A glutamate projects from a helix of the target, an XRE family transcriptional regulator, offering hydrogen bonds beside a nonpolar patch of valine, alanine and isoleucine. The binder facing this site is a 124-residue nanobody. Every structure here is computed, and every verdict on binding comes from a prediction rather than a measurement.

Target sequence: MESAALTPFGKEIKKRLIDINHTQAWLIEQVASVTGLYFDRSYMCKIQTGQLATPKIVQAIREILDLPEQAQDTTQPVQ

Starting nanobody: QVQLQESGGGLVQPGSSLRLSCAASGFDIDKKIMHWVRQAPGKGPEWVSSILAADGTINYATSVKGRFSISRDNPSKTLYLQMNSLRPEDSAVYYCARNGAQGILEALENPAYRGQGTQVTVSS

Modelled complex:
């Protein structure tokens, strides 16, 4: 389905980037640097829609953006 | 008050080893991404290595991978960089930096996110 919705994590990423005045491209570059993984806009989209939940990438995003861990929106899709 | 202080630099010959230390105060180094960044004279800053807060995932710039090793000791709030097989192109001021809102290299522009640096010089 082409209408994959943003997860709560995906929405939080977008909101945080606005709050800190940084672009998605900036975040992609930060993640690639700290993890050493190939990472691009397509992967970012899959992370934000829940199609991927690669632990290393999700963890790096949370640390770079200083997102709270208590939400558990990045490690467990079940609440 | 957050402070970072690097030490362990020096003048060495090619092929030598050095171990840099970064003493942190005012925060826990396992709660922030920590980086080593270096800057050679007349050049822009260059990222060297990072260690993530949660699980300690480590990455290195390709120019140092296999020769440098980042580590941290959380109880002593100390970050380390073991540098082996040093080359003349490794000569630079080395900074430890904590993650902030500004990104890896932008942290050097704000003293609150980095130390004062330690000079490493590798020459014959």
């Amino acid at each position: 389905m082409e209408s994959a919705a943003l997860t709560p994590f995906g929405k939080e990423i977008k909101k945080r980037l606005i709050d800190i005045n940084h672009t998605q491209a900036w975040l992609i570059e930060q993640v690639a640097s700290v993890t050493g993984l190939y990472f691009d806009r397509s992967y970012m989209c899959k992370i934000q829609t829940g199609q991927l939940a690669t632990p290393k990438i999700v963890q790096a995003i949370r640390e770079i953006l200083d997102l709270p861990e208590q939400a558990q929106d990045t490690t467990q899709p079940v609440q | 008050q957050v402070q970072l202080q690097e030490s362990g630099g020096g003048l060495v010959q090619p092929g030598s080893s050095l171990r840099l230390s970064c003493a942190a105060s005012g925060f826990d180094i396992d709660k922030k991404i920590m980086h080593w960044v270096r800057q050679a004279p007349g050049k822009g800053p260059e990222w060297v290595s990072s260690i993530l807060a949660a699980d300690g995932t480590i990455n290195y710039a390709t120019s140092v991978k296999g020769r440098f090793s980042i580590s941290r000791d959380n109880p002593s709030k100390t970050l380390y960089l073991q540098m082996n097989s040093l080359r003349p192109e490794d000569s630079a001021v080395y900074y430890c930096a904590r993650n902030g809102a500004q990104g890896i290299l932008e942290a050097l522009e704000n003293p609150a996110y980095r130390g004062q640096g330690t000079q490493v010089t590798v020459s014959s």

Numbering runs sequentially along each chain, not by an antibody scheme. Each variant is built on and compared with the reference, the best design so far.

## A54V and D55N

In the binder's CDR2 loop, A54 rests against target Q59 and hydrogen-bonds through its backbone to target E63, while D55 has no steady partner. Does the A54V, D55N variant gain or lose affinity?

It loses predicted affinity. No reliable bound arrangement emerges, so neither replacement can be singled out.

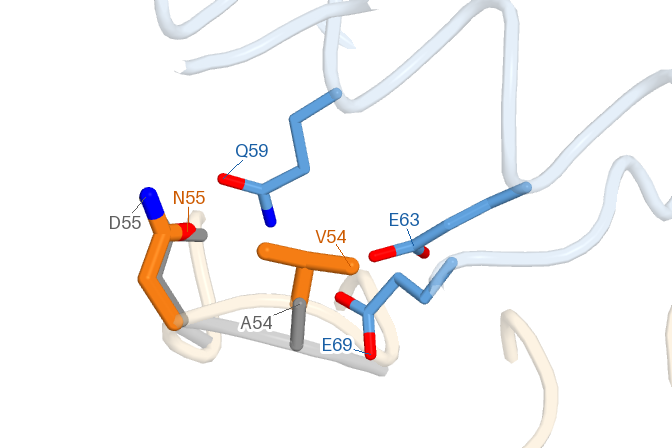
A54V and D55N laid onto the reference pose near target Q59, E63 and E69, with old side chains gray, new ones orange and target residues blue. In every panel, a dashed line is a polar contact in that particular model; the description keeps to bonds found in a majority of the models.

## I33L

Binder I33, in CDR1, lies against target E63 and I64. Is I33L likely to hurt the interaction?

No, it is predicted to help, and L33 enters the reference. Leucine keeps both contacts and reaches target V34, which binder S50 relinquishes. Branching farther from the backbone probably suits this nonpolar patch.

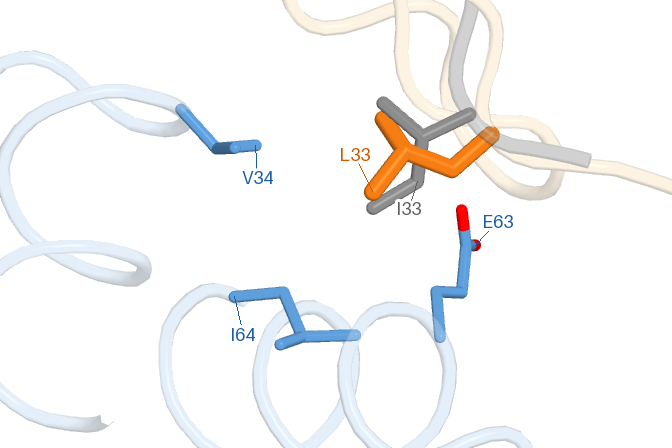
I33L beside target V34, E63 and I64.

## N59Y

Binder N59, in CDR2, hydrogen-bonds to the backbone of target S33 and touches target T35. What would you expect from N59Y?

Expect much weaker binding. Tyrosine meets target V34 and T35, but the S33 bond disappears, as does one between binder T57 and target K56. The ring's packing apparently cannot replace a small amide's hydrogen bond.

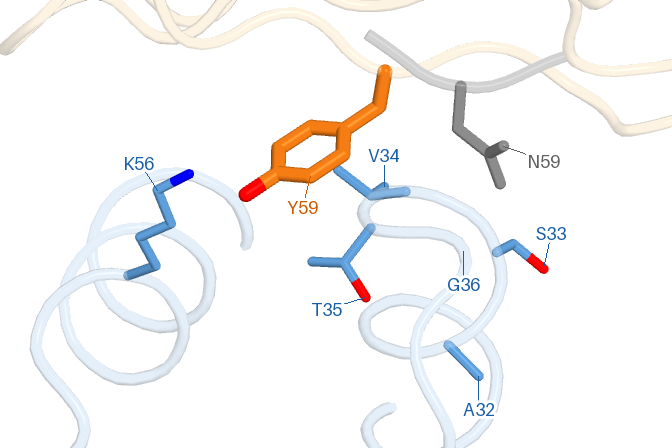
N59Y with target A32 through G36 and K56.

## A53K

Binder A53, in CDR2, bonds through its backbone to target E63. Is A53K a gain, a loss or a wash?

A predicted loss. Lysine keeps the bond, leans on E63 and adds a salt bridge to target E69, so the contacts do not explain the decline.

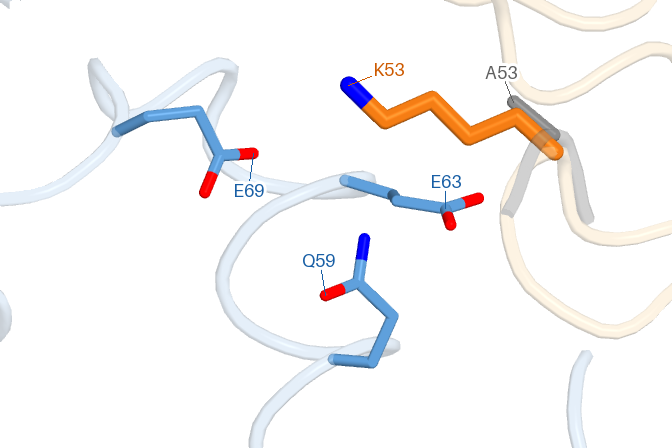
A53K near target Q59, E63 and E69.

## L52F

Binder L52, in CDR2, nestles among target V34, A60 and E63. Does L52F raise or lower affinity?

It sharply lowers predicted affinity. Phenylalanine touches the same residues, but binder L33 loses target V34, T57 loses its bond to target K56, and N59 shifts its bond from target S33 to V34. The larger ring seems to displace its neighbours.

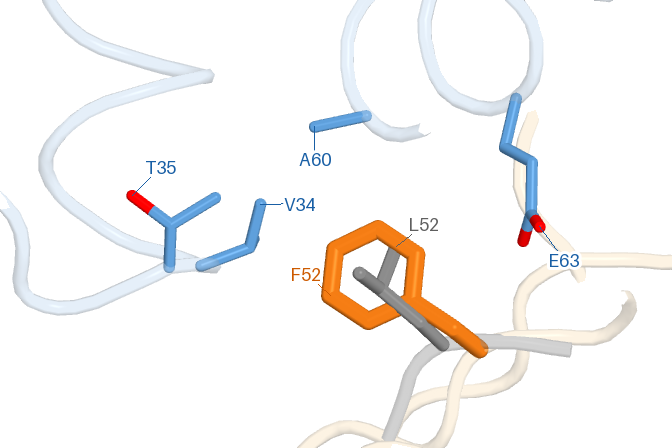
L52F among target V34, T35, A60 and E63.

## A53V

Binder A53 holds target E63 by its backbone alone. Would A53V harm the interaction?

Yes, modelled binding weakens. The bond survives and valine adds contact with E63, leaving no clear cause. Since lysine also fares worse, this position may prefer a small side chain.

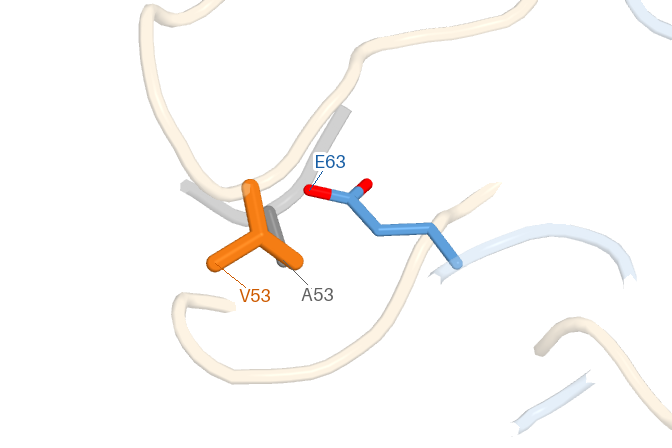
A53V beside target E63.

## N59E

Binder N59 still bonds to the target's S33 backbone and touches its T35. What should happen with N59E?

Weaker binding is expected. Glutamate lies along target V34, T35 and G36 without the S33 bond, and binder L52 loses target V34. As with tyrosine, broader contact seems a poor trade for that bond.

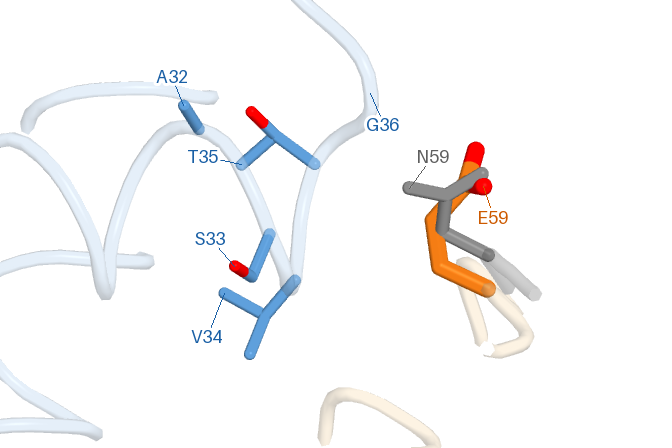
N59E alongside target A32 through G36.

## L105P

Binder L105, in CDR3, has no lasting contact with the target. Gain, loss or wash for L105P?

A computed gain, and P105 joins L33 in the reference. Proline makes no steady contact either, so the interface offers no explanation. Its ring restricts the backbone and might steady the loop.

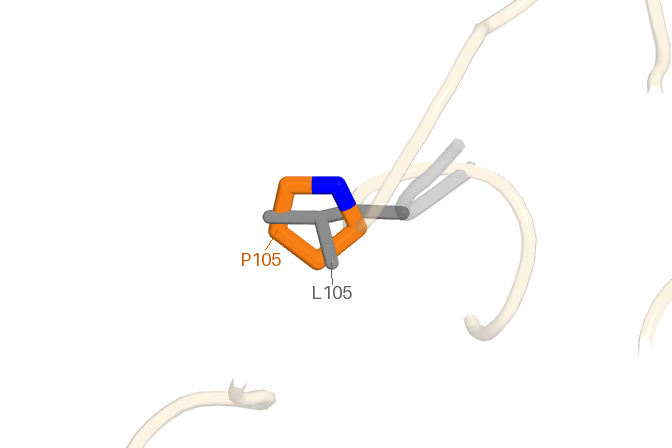
L105P, with no target residue close enough to draw.

## L52P

Binder L52 sits against target V34, A60 and E63. Does the L52P variant gain or lose affinity?

It loses a great deal of predicted affinity, and no dependable complex is found. Proline lacks leucine's reach and may distort CDR2. Together with phenylalanine, it suggests that shape matters here as well as nonpolar character.

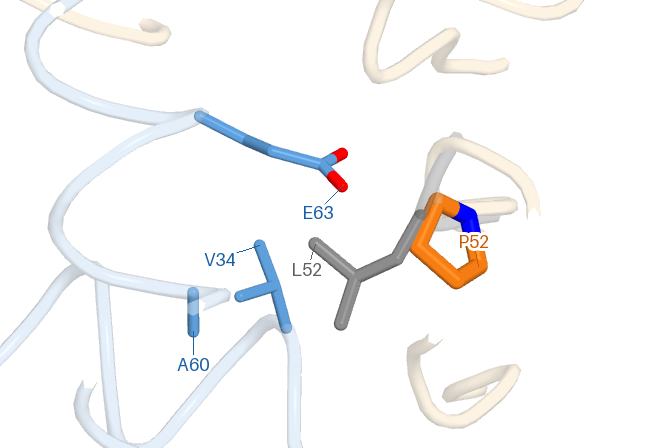
L52P laid onto the reference pose by target V34, A60 and E63.

## S50D and L52T

In the binder's CDR2, S50 only grazes target V34, while L52 contacts target V34, A60 and E63. Are S50D and L52T together likely to hurt?

Yes, badly, according to the prediction, which cannot place the binder with confidence. A charge beside valine or the loss of leucine's nonpolar bulk could be responsible, but their effects cannot be separated.

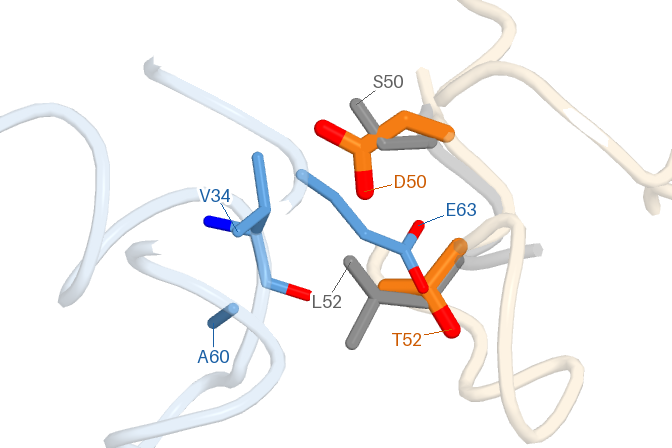
S50D and L52T laid onto the reference pose near target V34, A60 and E63.

## I58T and A101P

Binder I58, in CDR2, brushes target V34, and binder A101, in CDR3, touches target I20. What would you expect from I58T with A101P?

Expect stronger binding, and both replacements are carried forward. Threonine stays marginal, while proline keeps I20 and gains a backbone hydrogen bond to target H22. Proline may orient its carbonyl for that bond, though the credit belongs to the pair.

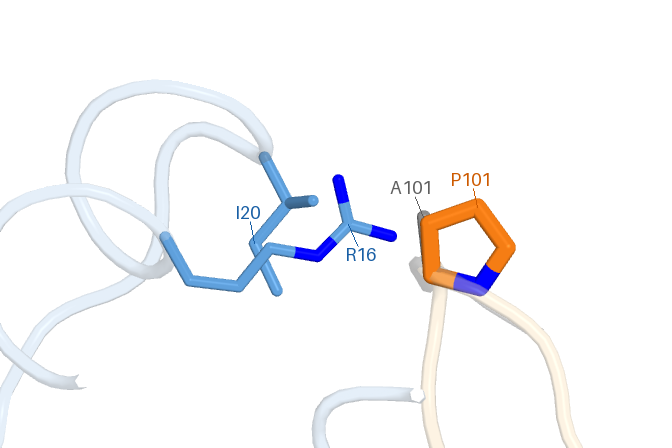
A101P near target R16 and I20.

## G103P

Binder G103, in CDR3, makes only glancing contact with target W26 and Q30. Is G103P a gain, a loss or a wash?

A modelled loss. Proline reaches target I20, H22 and W26, and binder R98 gains a salt bridge to target D66. However, binder W47, N59 and P101 lose their packing against target S33, T35 and I20, respectively. A stiffer loop may shift the whole binder.

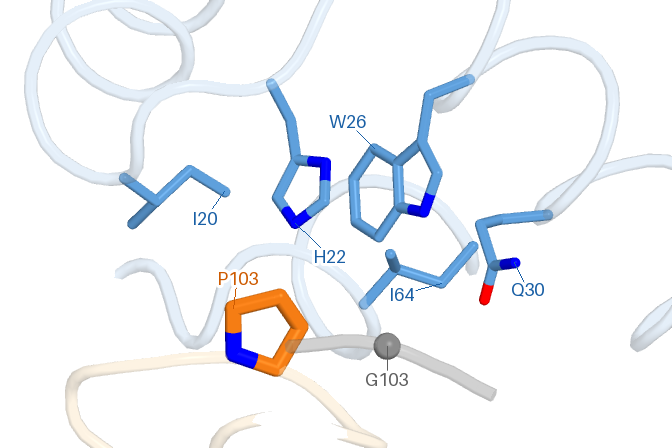
G103P with target I20, H22, W26, Q30 and I64.

## S50V

Binder S50 is barely within reach of target V34. Does S50V strengthen or weaken binding?

It greatly weakens predicted binding. Valine settles against V34, but binder W47 and N59 lose target S33 and T35, respectively, and binder I104 loses its backbone bond to target Q30. Extra bulk here may wedge the surfaces apart.

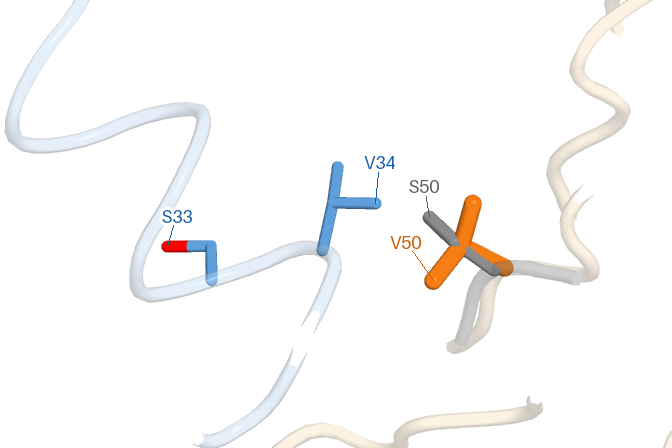
S50V beside target S33 and V34.

## N99M and I104Y

In the binder's CDR3, N99 hydrogen-bonds to the backbone of target E63 and I64, and I104 bonds through its own backbone to target Q30. Would N99M with I104Y damage the interaction?

Yes, the predicted damage is large. Those bonds vanish, leaving faint contacts, and binder P101 loses target I20 and H22. Methionine cannot mimic an amide and tyrosine may fit poorly, so either could contribute.

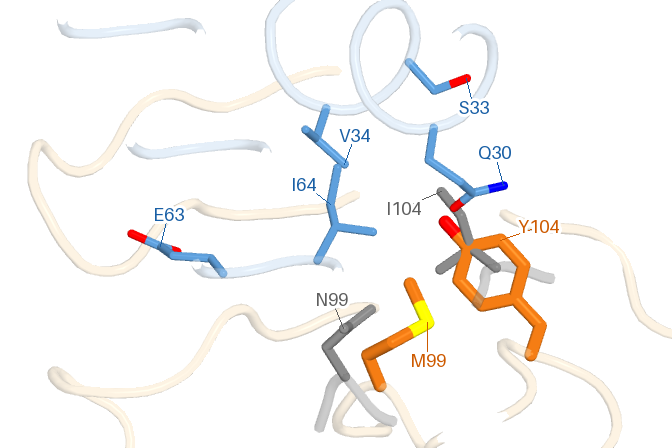
N99M and I104Y with target Q30, S33, V34, E63 and I64.

## N59Q

The amide of binder N59 bonds to the target's S33 backbone, beside its contact with target T35. What should the one-carbon extension N59Q do?

Expect far weaker binding. Glutamine spreads over target S33 through G36 but misses the bond, and binder P101 loses its bond to target H22. All three replacements here forfeit the S33 bond, suggesting that it needs asparagine's length as well as its chemistry.

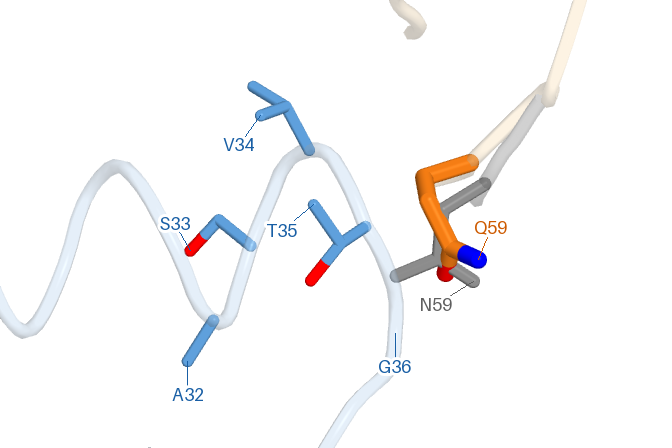
N59Q alongside target A32 through G36.

## P101S

Binder P101 touches target I20 and bonds through its backbone to target H22. Gain, loss or wash for P101S?

A predicted loss. Serine keeps I20 but, like the earlier alanine, lacks the H22 bond. This supports the idea that proline holds the backbone in a suitable shape.

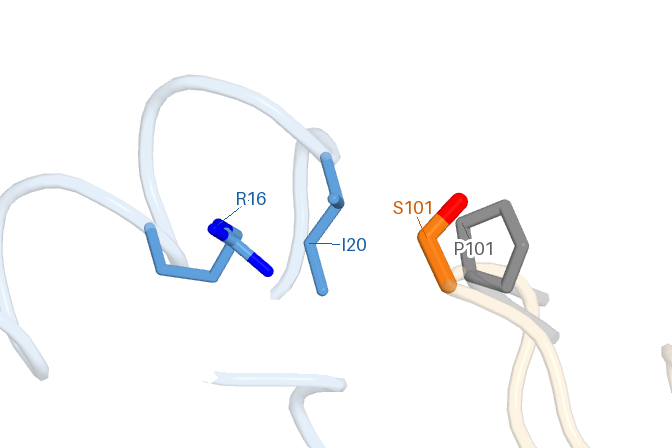
P101S near target R16 and I20.

## K32S and L52R

Binder K32, in CDR1, forms a salt bridge with target D66, and binder L52 covers target V34, A60 and E63. Does the K32S, L52R variant gain or lose affinity?

Its computed affinity falls steeply, with no trustworthy bound structure. Serine cannot form the salt bridge, and arginine brings bulk and charge to a largely nonpolar spot. Either or both may be at fault.

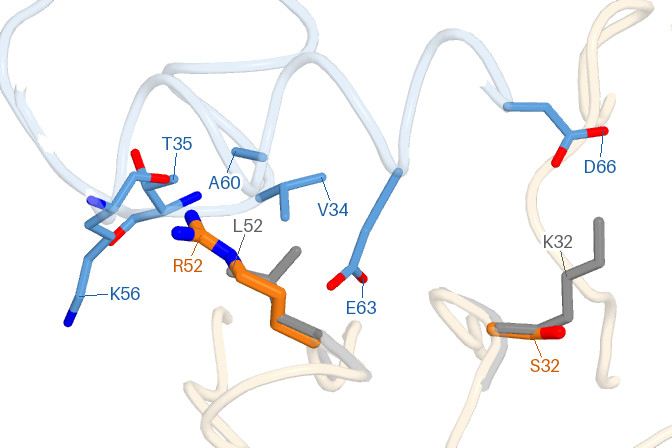
K32S and L52R laid onto the reference pose near target V34, A60, E63 and D66.

## I104P

The backbone of binder I104 hydrogen-bonds to target Q30. Is I104P likely to hurt?

Yes, it is predicted to. Proline meets target W26, but the Q30 bond goes, and binder P101 loses target I20 and H22. Proline's missing backbone NH or its rigidity could account for this.

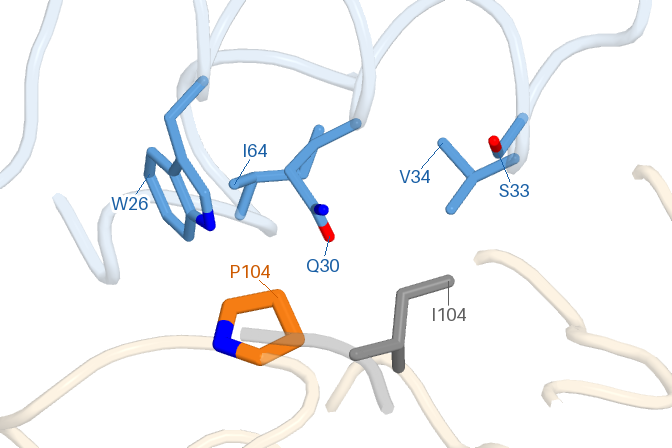
I104P with target W26, Q30, S33, V34 and I64.

## What the predictions favor

The best design carries I33L, I58T, A101P and L105P. It is predicted to bind far better than the start, with a confidently modelled interface.

Final nanobody: QVQLQESGGGLVQPGSSLRLSCAASGFDIDKKLMHWVRQAPGKGPEWVSSILAADGTTNYATSVKGRFSISRDNPSKTLYLQMNSLRPEDSAVYYCARNGPQGIPEALENPAYRGQGTQVTVSS

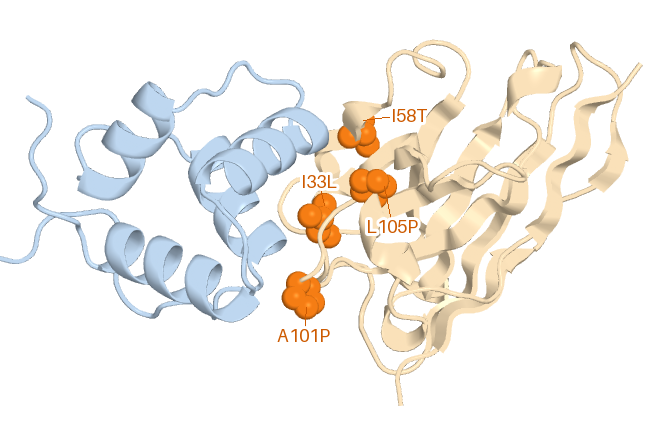
The final complex, with the target pale blue, the binder pale orange and side chains that differ from the start as orange spheres.

The predictions favor leucines at binder positions 33 and 52, covering target V34, A60, E63 and I64. Polar contacts surround them: the backbone of binder A53 and A54 holds target E63, and binder asparagines 59 and 99 bond to the target's backbone. Binder K32 pairs with target D66 and binder T57 with target K56, while framework W47 rests on target S33. Among the polar side chains, the case for N59 is strongest, since K32 and N99 change only in double replacements and T57 is never varied.

In CDR3, the predictions favor proline at 101 and 105, but glycine at 103 and isoleucine at 104, whose backbone bonds to target Q30. They disfavor enlarging binder S50 or A53, reshaping L52, and adding proline at 103 or 104. Above all, they disfavor new packing that comes at the cost of existing hydrogen bonds.